# Interface mutations in a minibinder against an Immunity 22 family protein

The starting design is a three-helix minibinder of 77 residues that lays its first helix across an Immunity 22 family protein from Gammaproteobacteria. All structures and binding outcomes here are predictions, with no affinity measurements behind them.

Target sequence: MSDNKVHLWIGSNFLSEEDYMSYFELDYSTEGDIDDPNYKVRGFCRDLGIKWYDEDFIGIIPREENEVSLDILLEEAAIDEDEIKTVKAKCKSLGIKKANAMVWYADAELNIKPDSAISYNGLKYIGLFEGD

Starting binder sequence: RRRRRRRRLYILFQRLYFELRRYQSQVERGIVAPHGLEDEVEPLLEEFLNNPDLSFEERVALFERAREIFDEILAAQ

Here is the predicted structure of the unmutated complex.
Amino acid sequence: MSDNKVHLWIGSNFLSEEDYMSYFELDYSTEGDIDDPNYKVRGFCRDLGIKWYDEDFIGIIPREENEVSLDILLEEAAIDEDEIKTVKAKCKSLGIKKANAMVWYADAELNIKPDSAISYNGLKYIGLFEGD
Amino acid sequence: RRRRRRRRLYILFQRLYFELRRYQSQVERGIVAPHGLEDEVEPLLEEFLNNPDLSFEERVALFERAREIFDEILAAQ
């Protein structure tokens, strides 16, 4: 059992709170039947290339009003303190010096291959790290 | 640790937010009748997210009030 890894996204997003949160909402109009022909793959799932994620494992950290240092953002990350240097190095290699938004996902059974080159609602995929 | 208490609170809030969205979808689709109290929950969640000046204790109070109201909505089902 893979037990304590988290996927991490960091970037900037200044949409209204309603628009920001809607990116993560799953389509419940088919009562959770993802095989229903009316089921819509939206937002986060669409960009990940999956139909569904477990809402119990995502951390959508409230955005800062303005971009802040990575040290401030990473205080809320569900990653091992020993990973912080690696995360900061990855952010710099991706052109991220400051940001206001962070998301983590802590379900090791979710088999995703996020792409660091695409924008996930203004965030970039940083990597898979040991969780705290 | 203060970091873990804040993170746990955000997780609980996030779950409540998605529960509310699921309920609103059911109301829009005519599966359940609107209770009327749901209009009191949304502003509490917006305040939780959008007010940078809240203390941790104030965020807890907003969440607990929203949770209480939403539980009342669910109990009426």
């Amino acid at each position: 059992m893979s037990d304590n890894k988290v996927h991490l996204w960091i970037g900037s997003n200044f949409l209204s709170e309603e628009d920001y949160m809607s990116y993560f909402e799953l389509d419940y109009s088919t009562e959770g039947d993802i095989d229903d022909p009316n089921y819509k793959v939206r937002g986060f799932c669409r960009d990940l290339g999956i139909k569904w994620y477990d809402e119990d494992f995502i951390g959508i950290i409230p955005r800062e009003e303005n971009e802040v240092s990575l040290d401030i953002l990473l205080e809320e990350a569900a990653i091992d303190e020993d990973e912080i240097k690696t995360v900061k190095a990855k952010c710099k290699s991706l052109g991220i010096k400051k940001a206001n938004a962070m998301v983590w996902y802590a379900d090791a059974e979710l088999n995703i291959k996020p792409d660091s080159a695409i924008s996930y609602n203004g965030l970039k995929y940083i990597g898979l790290f040991e969780g705290d | 640790r203060r970091r873990r208490r804040r993170r746990r609170l955000y997780i609980l809030f996030q779950r409540l937010y998605f529960e509310l969205r699921r309920y609103q979808s059911q109301v829009e689709r005519g599966i359940v009748a609107p209770h009327g109290l749901e209009d009191e929950v949304e502003p509490l969640l917006e305040e939780f997210l959008n007010n940078p000046d809240l203390s941790f204790e104030e965020r807890v109070a907003l969440f607990e009030r929203a949770r209480e109201i939403f539980d009342e909505i669910l109990a009426a089902q």

The middle of helix 1 meets a partly hydrophobic surface. Binder Y10 rests on target P62, I11 on target W104, Y17 on target M21, and F18 on target E25, E55 and I60, while binder Q14 hydrogen-bonds to the backbone of target I58 and I60. Arginines along the helix form salt bridges with the surrounding acidic residues, including target E25, E31, E55, D56, E76 and D132. From helix 2, binder L49 reaches target E17.

Mutations always refer to the binder. Each design is built on, and compared with, the best one so far, called the baseline.

## 1. R3K + E42R

R3K + E42R is predicted to strengthen binding and becomes the baseline. In helix 1, R3 forms a salt bridge with target E81 and hydrogen-bonds to the backbone of target E75 and A77, whereas K3 has no stable partner here. Position 42, in helix 2, has none before or after. The contacts do not explain the gain, although a more positive binder may suit this acidic target.

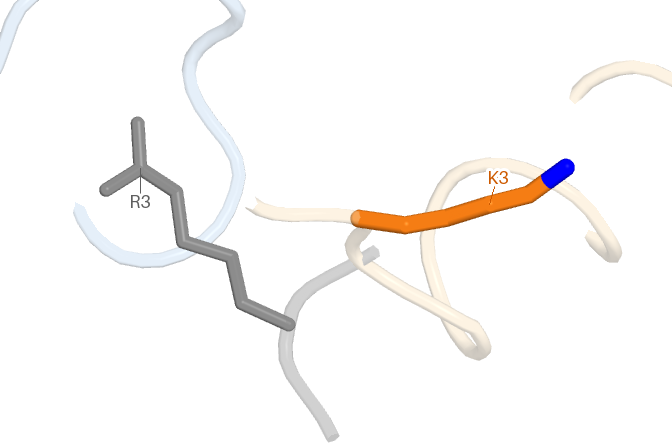
R3K with the old binder laid onto the new pose, the old side chain gray and the new orange; target residues, blue in other close-ups, are too distant to appear. These views use one predicted model apiece and draw its polar contacts as dashes; the text follows the consensus of the predictions, so the two can differ.

## 2. Q26R + E46L

Predicted affinity rises with Q26R + E46L, and both are kept. Binder Q26 only grazes target E31, but the longer, positive R26 forms a salt bridge with it. In helix 2, L46 settles against target E17, where E46 had no lasting contact. Either the new charge pair or the removal of an acid near target E17 could be responsible.

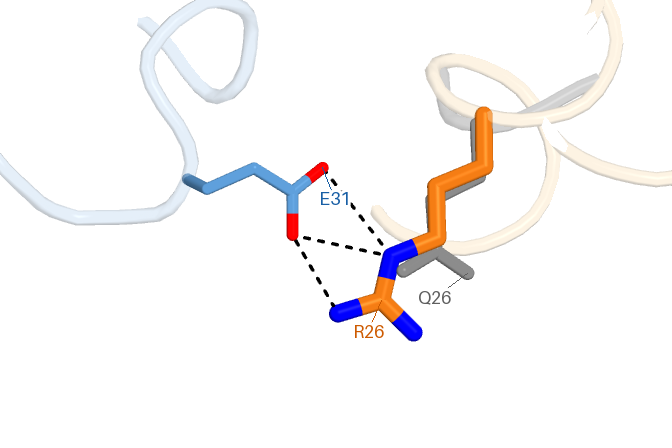
Q26R beside target E31.

## 3. I11G + Q14Y

I11G + Q14Y is predicted to strengthen binding and is carried forward. Glycine gives up the contact of I11 with target W104. Binder Y14 loses the glutamine's backbone hydrogen bonds, but lies against target M21, I60 and I61 and hydrogen-bonds to target E17. Covering this hydrophobic patch with a ring plausibly outweighs the losses.

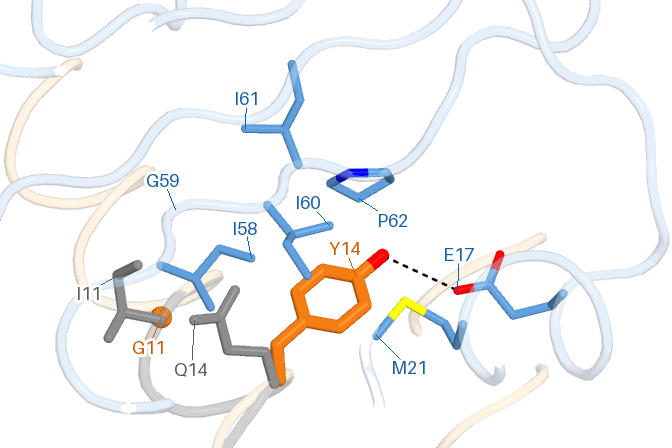
Q14Y and I11G with target E17, M21 and I58 through P62.

## 4. L12Q + E68S

L12Q + E68S leaves predicted affinity essentially unchanged, so the baseline stands. Neither position 12 in helix 1 nor position 68 in helix 3 engages the target before or after, which fits the neutral result.

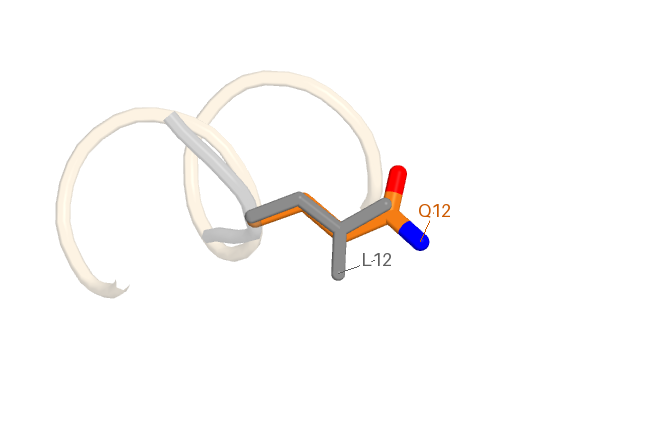
L12Q, with no target residue near enough to draw.

## 5. F13G + E19A + F63Y

With F13G + E19A + F63Y, predicted affinity rises, giving a new baseline. None of these positions, in helices 1 and 3, holds a contact with the target, so the effect is probably indirect. Binder Y14 leaves target M21 and I61 for target I58 and G59, gaining a hydrogen bond to the I58 backbone. This reseating may help, but cannot be assigned to any one mutation.

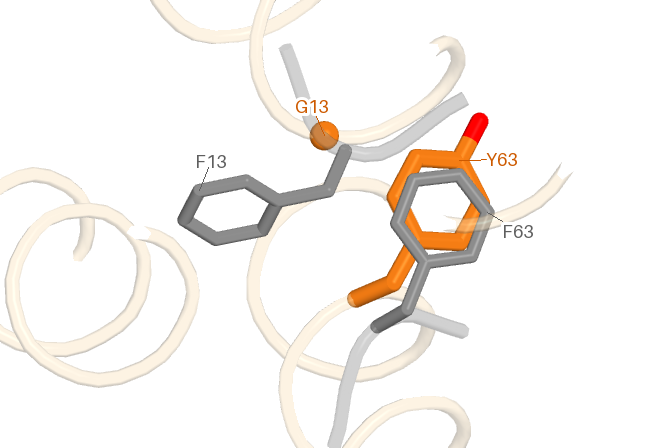
F13G and F63Y, with no target residue within drawing distance.

## 6. R4I + R7K + N51D

R4I + R7K + N51D is predicted to weaken binding greatly and is discarded. No reliable complex is obtained. In the baseline, binder R7 lies against target A78 and W104, hydrogen-bonds to the backbone of target A77 and pairs with target D132; binder R4 and N51 only brush the surface. Lysine keeps the charge but lacks arginine's flat guanidinium group, which may matter here. The other mutations also make the binder less positive.

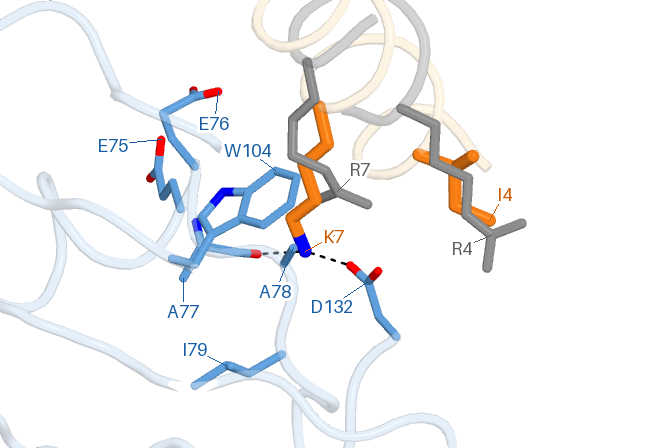
R7K and R4I near target A77, A78, W104 and D132.

## 7. R7G + Y10K + Y17E

Predicted affinity falls sharply with R7G + Y10K + Y17E, and the baseline is retained. The binder cannot be placed with confidence, so only the old contacts offer clues. Glycine removes the side chain that reaches target W104 and D132. Charged residues replace the rings of Y10, on target I61 and P62, and Y17, on target M21, probably a poor match for those nonpolar partners.

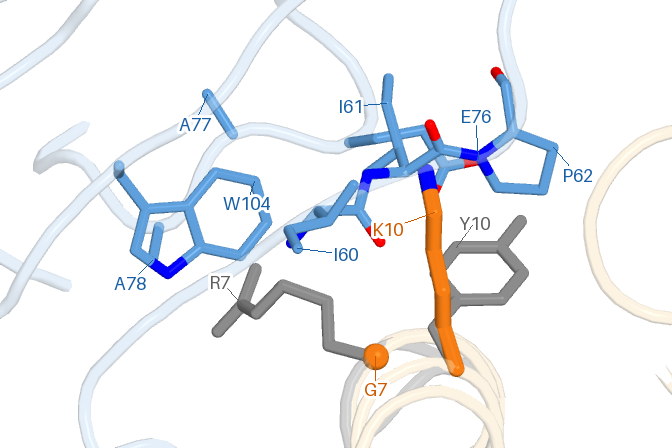
R7G and Y10K laid onto the earlier design's pose, with target I61, P62, A78 and W104.

## 8. Y10V + R15N

Y10V + R15N is predicted to weaken binding substantially and is not kept. The smaller V10 still touches target P62 but no longer reaches target I61. Binder R15 lies along target E55 and forms a salt bridge with target D56, whereas the short, neutral N15 scarcely reaches either. Binder Y14 also loses its hold on target I58, so several losses may add up.

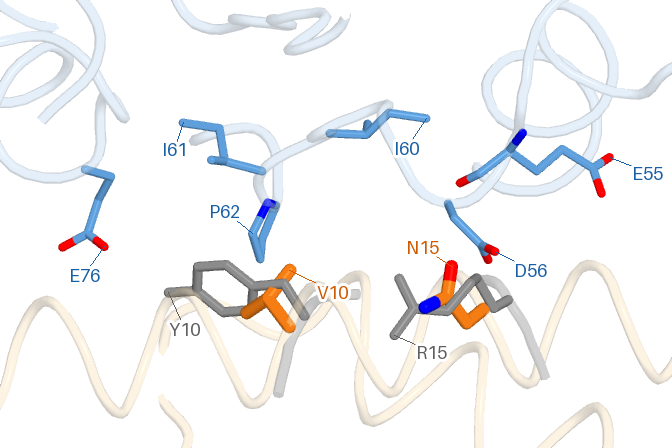
Y10V and R15N with target E55, D56, I61 and P62.

## 9. F18W + F48V

F18W + F48V causes a large fall in predicted affinity and is dropped. Binder W18 keeps the contacts of F18 with target M21, F24 and E55, and exchanges target E25 for I58 and I60. Binder Y14 meanwhile loses target I58, suggesting that the larger ring intrudes on its neighbour's site. In helix 2, V48 loses the faint contact of F48 with target P62.

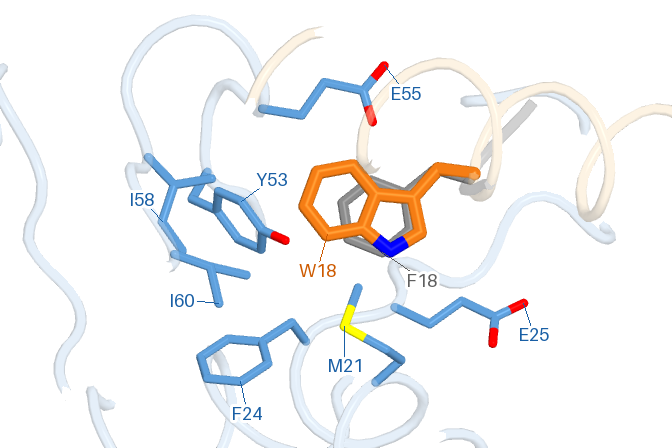
F18W among target M21, F24, E25, E55, I58 and I60.

## 10. R6L + Y10I

Binding is predicted to be much weaker with R6L + Y10I, so neither is retained. Leucine cannot reproduce the salt bridge from R6 to target E76. Like valine, I10 touches target P62 but misses target I61, suggesting that a branched aliphatic side chain does not span what the ring covers. Binder Y14 again parts from target I58.

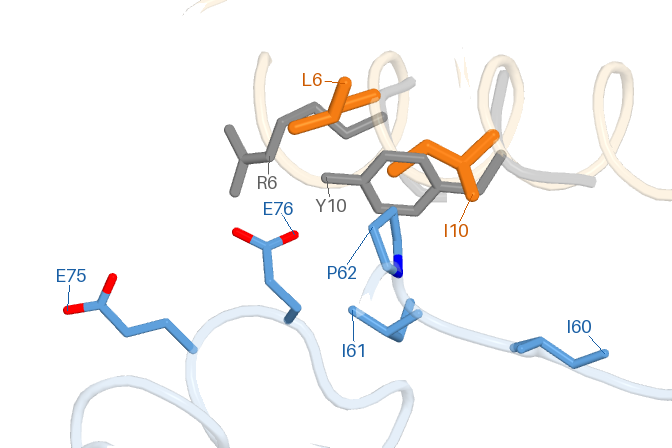
Y10I and R6L with target I61, P62 and E76.

## 11. N50G + I69L

N50G + I69L is predicted to strengthen binding and becomes the baseline. At the end of helix 2, N50 rests against target E17, which G50 hardly reaches. Position 69 in helix 3 has no stable target contact in either form. No new contact accounts for the improvement, though glycine can ease the turn out of a helix.

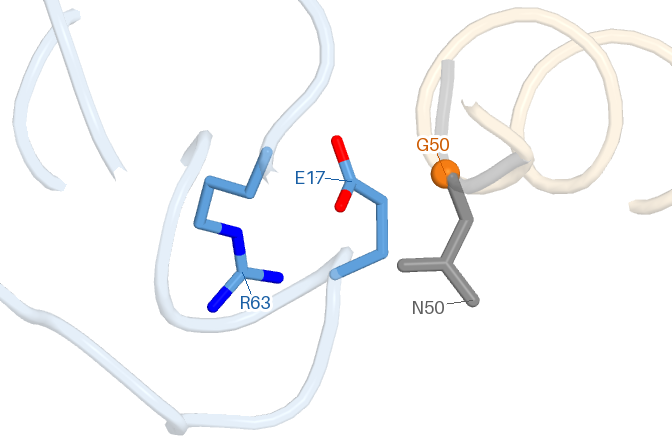
N50G near target E17 and R63.

## 12. Y14D + Y17K + P52Y

Predicted affinity falls steeply for Y14D + Y17K + P52Y, which is set aside. The model finds no dependable binding position. In the baseline, Y14 covers target I58, G59 and I60, Y17 meets target M21, and the loop residue P52 lies against target R63 and E64. Aspartate at position 14 seems especially ill suited, bringing negative charge to a hydrophobic patch ringed by acids, but its effect is not isolated.

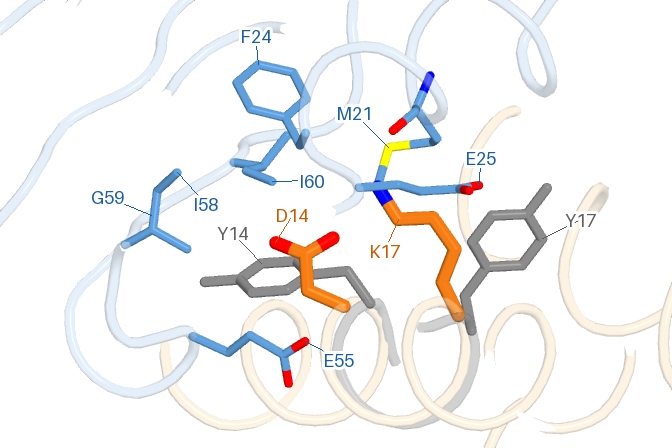
Y14D and Y17K laid onto the earlier design's pose, with target M21, I58, G59 and I60.

## 13. L46I + L49F

L46I + L49F is predicted to weaken binding, and both leucines stay. These helix 2 positions keep their partners: I46 touches target E17 and adds E18, while F49 still meets target E17 and M21. The losses appear in helix 1, where Y14 leaves target I58 and R15 leaves target E55. Altered side-chain shapes on helix 2 may shift how the main helix sits.

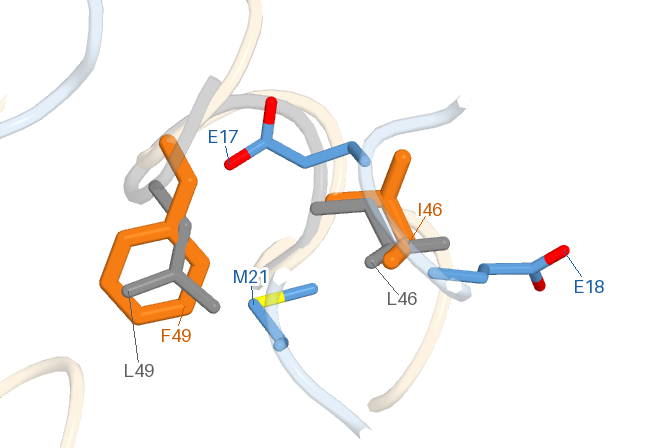
L49F and L46I beside target E17, E18 and M21.

## 14. R15D + Y17Q + S25T

R15D + Y17Q + S25T lowers predicted affinity greatly and is rejected. Binder D15 puts a negative charge beside target D56, replacing a salt bridge with likely repulsion, and Q17 loses the tyrosine's contact with target M21. Binder T25 fits more closely against target Y28 and S29 than serine does, apparently without compensating.

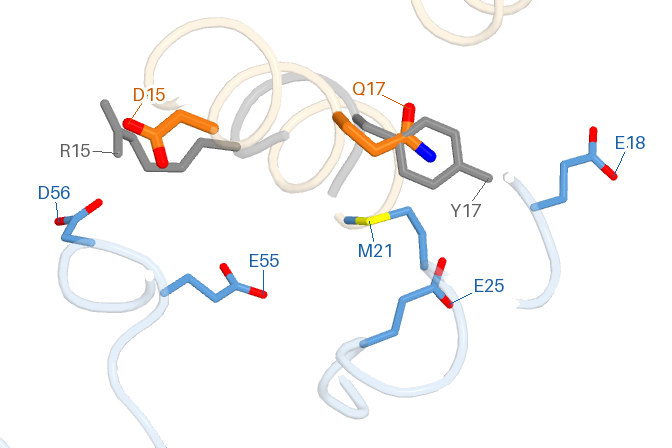
R15D and Y17Q with target M21, E25, E55 and D56.

## 15. Y14W + Y17L

Y14W + Y17L is predicted to weaken binding markedly, leaving the baseline in place. Binder L17 preserves the contact with target M21. Binder W14 moves from target I58 and G59 toward M21 and F24, and its backbone hydrogen bond switches to target I60. Binder F18 loses target M21 and F24, so the two rings may be competing for the same surface, as in design 9.

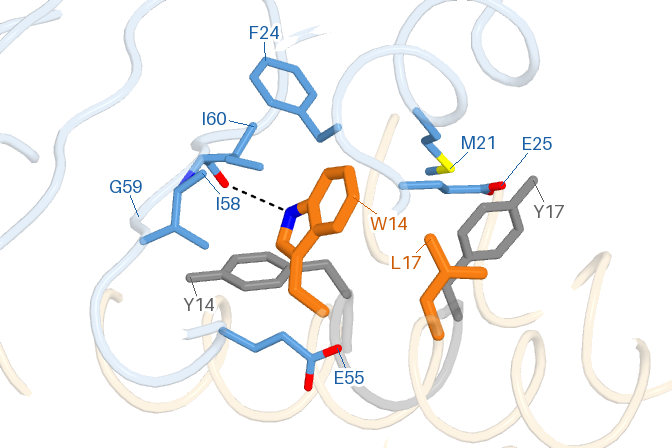
Y14W and Y17L among target M21, F24, I58 and I60.

## 16. R15W + Y17Q

With R15W + Y17Q, predicted affinity falls far below the baseline, and neither is adopted. No trustworthy pose emerges. Tryptophan cannot replace the charge pairing of R15 with target D56, and glutamine offers target M21 less nonpolar surface than Y17 does. Either change could contribute.

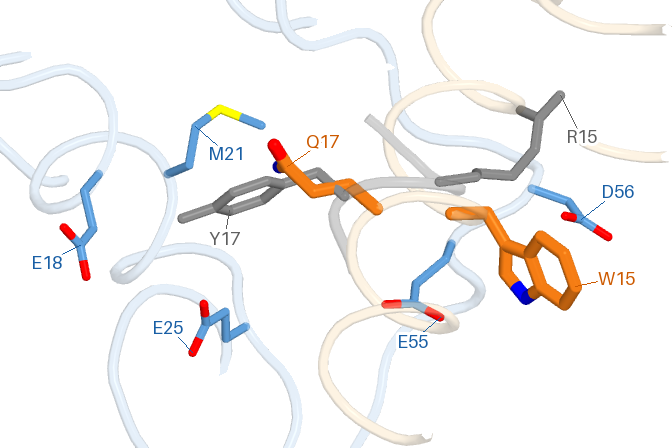
R15W and Y17Q near target M21, E55 and D56.

## 17. Y14I + P52F

Y14I + P52F is predicted to weaken binding severely and is not carried forward. Binder I14 retains only target I60, and its side chain cannot hydrogen-bond to the backbone of target I58. In the loop, F52 loses the proline's contacts with target R63 and E64. Hydrophobic character alone appears insufficient to preserve these contacts.

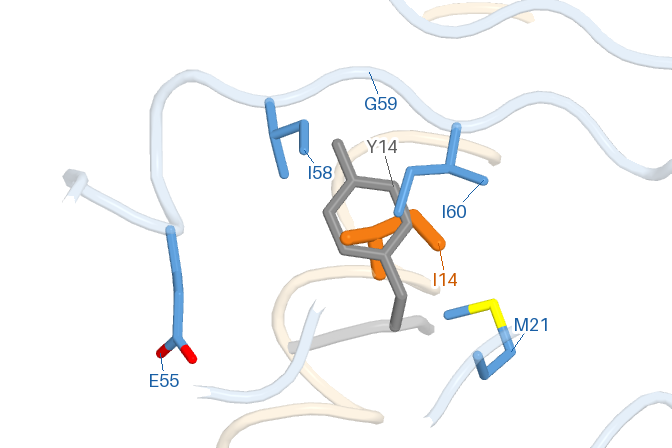
Y14I facing target I58, G59 and I60.

## 18. F18L + R22W

Predicted affinity falls sharply with F18L + R22W, so the baseline holds. Binder L18 keeps target E25 and E55 but loses target M21 and F24, the hydrophobic partners of F18. Binder W22 still rests on target Y28 but forfeits the salt bridge from R22 to target E55. Lost packing and lost charge pairing may both play a part.

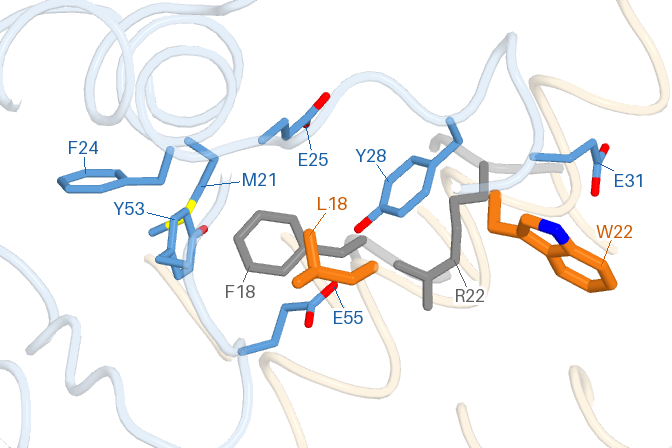
F18L and R22W with target M21, F24, Y28 and E55.

## The final design and what the target favors

The best design is design 11, predicted to bind far more strongly than the start. It carries R3K + I11G + F13G + Q14Y + E19A + Q26R + E42R + E46L + N50G + F63Y + I69L.

Final binder sequence: RRKRRRRRLYGLGYRLYFALRRYQSRVERGIVAPHGLEDEVRPLLLEFLGNPDLSFEERVALYERARELFDEILAAQ

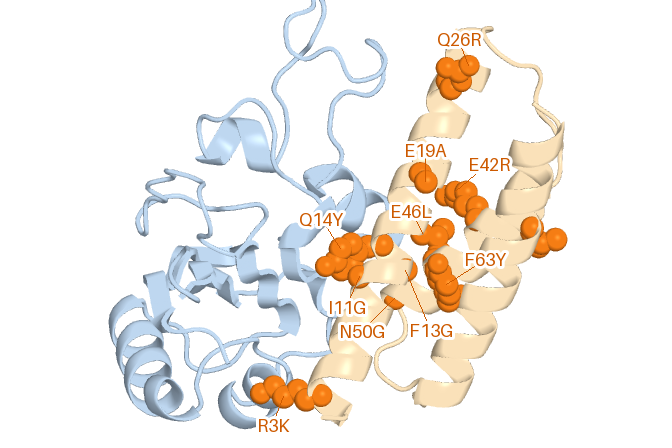
The whole final complex, with the target pale blue, the binder pale orange and side chains that differ from the start as orange spheres.

Because every design combines mutations, preferences at single positions are inferences. The predictions favor an aromatic centre on binder helix 1: Y10 on target I61 and P62, Y14 on target I58 through I60, Y17 on target M21, and F18 on target M21 and F24. The hydrogen bond from binder position 14 to the target I58 backbone is missing from every design with lower predicted affinity and a reliable pose, although design 3 improves without it.

Around this centre, the predictions favor long, positive side chains facing the target's acids: R6 with target E76, R7 with target D132, R15 with target D56, R21 with target E25, R22 with target E55, and R26 and R29 with target E31. In the final model, binder K3 and R42 also pair with target D132 and E18, respectively. Binder L46 and L49 add support near target E17, as does P52 at target R63 and E64.

The predictions disfavor shrinking the central rings or replacing them with charges, enlarging position 14 or 18 to tryptophan, and giving up salt-bridging arginines at positions 6, 7, 15 and 22. Overall, they favor closely fitted tyrosine and phenylalanine rings with positive charge around them.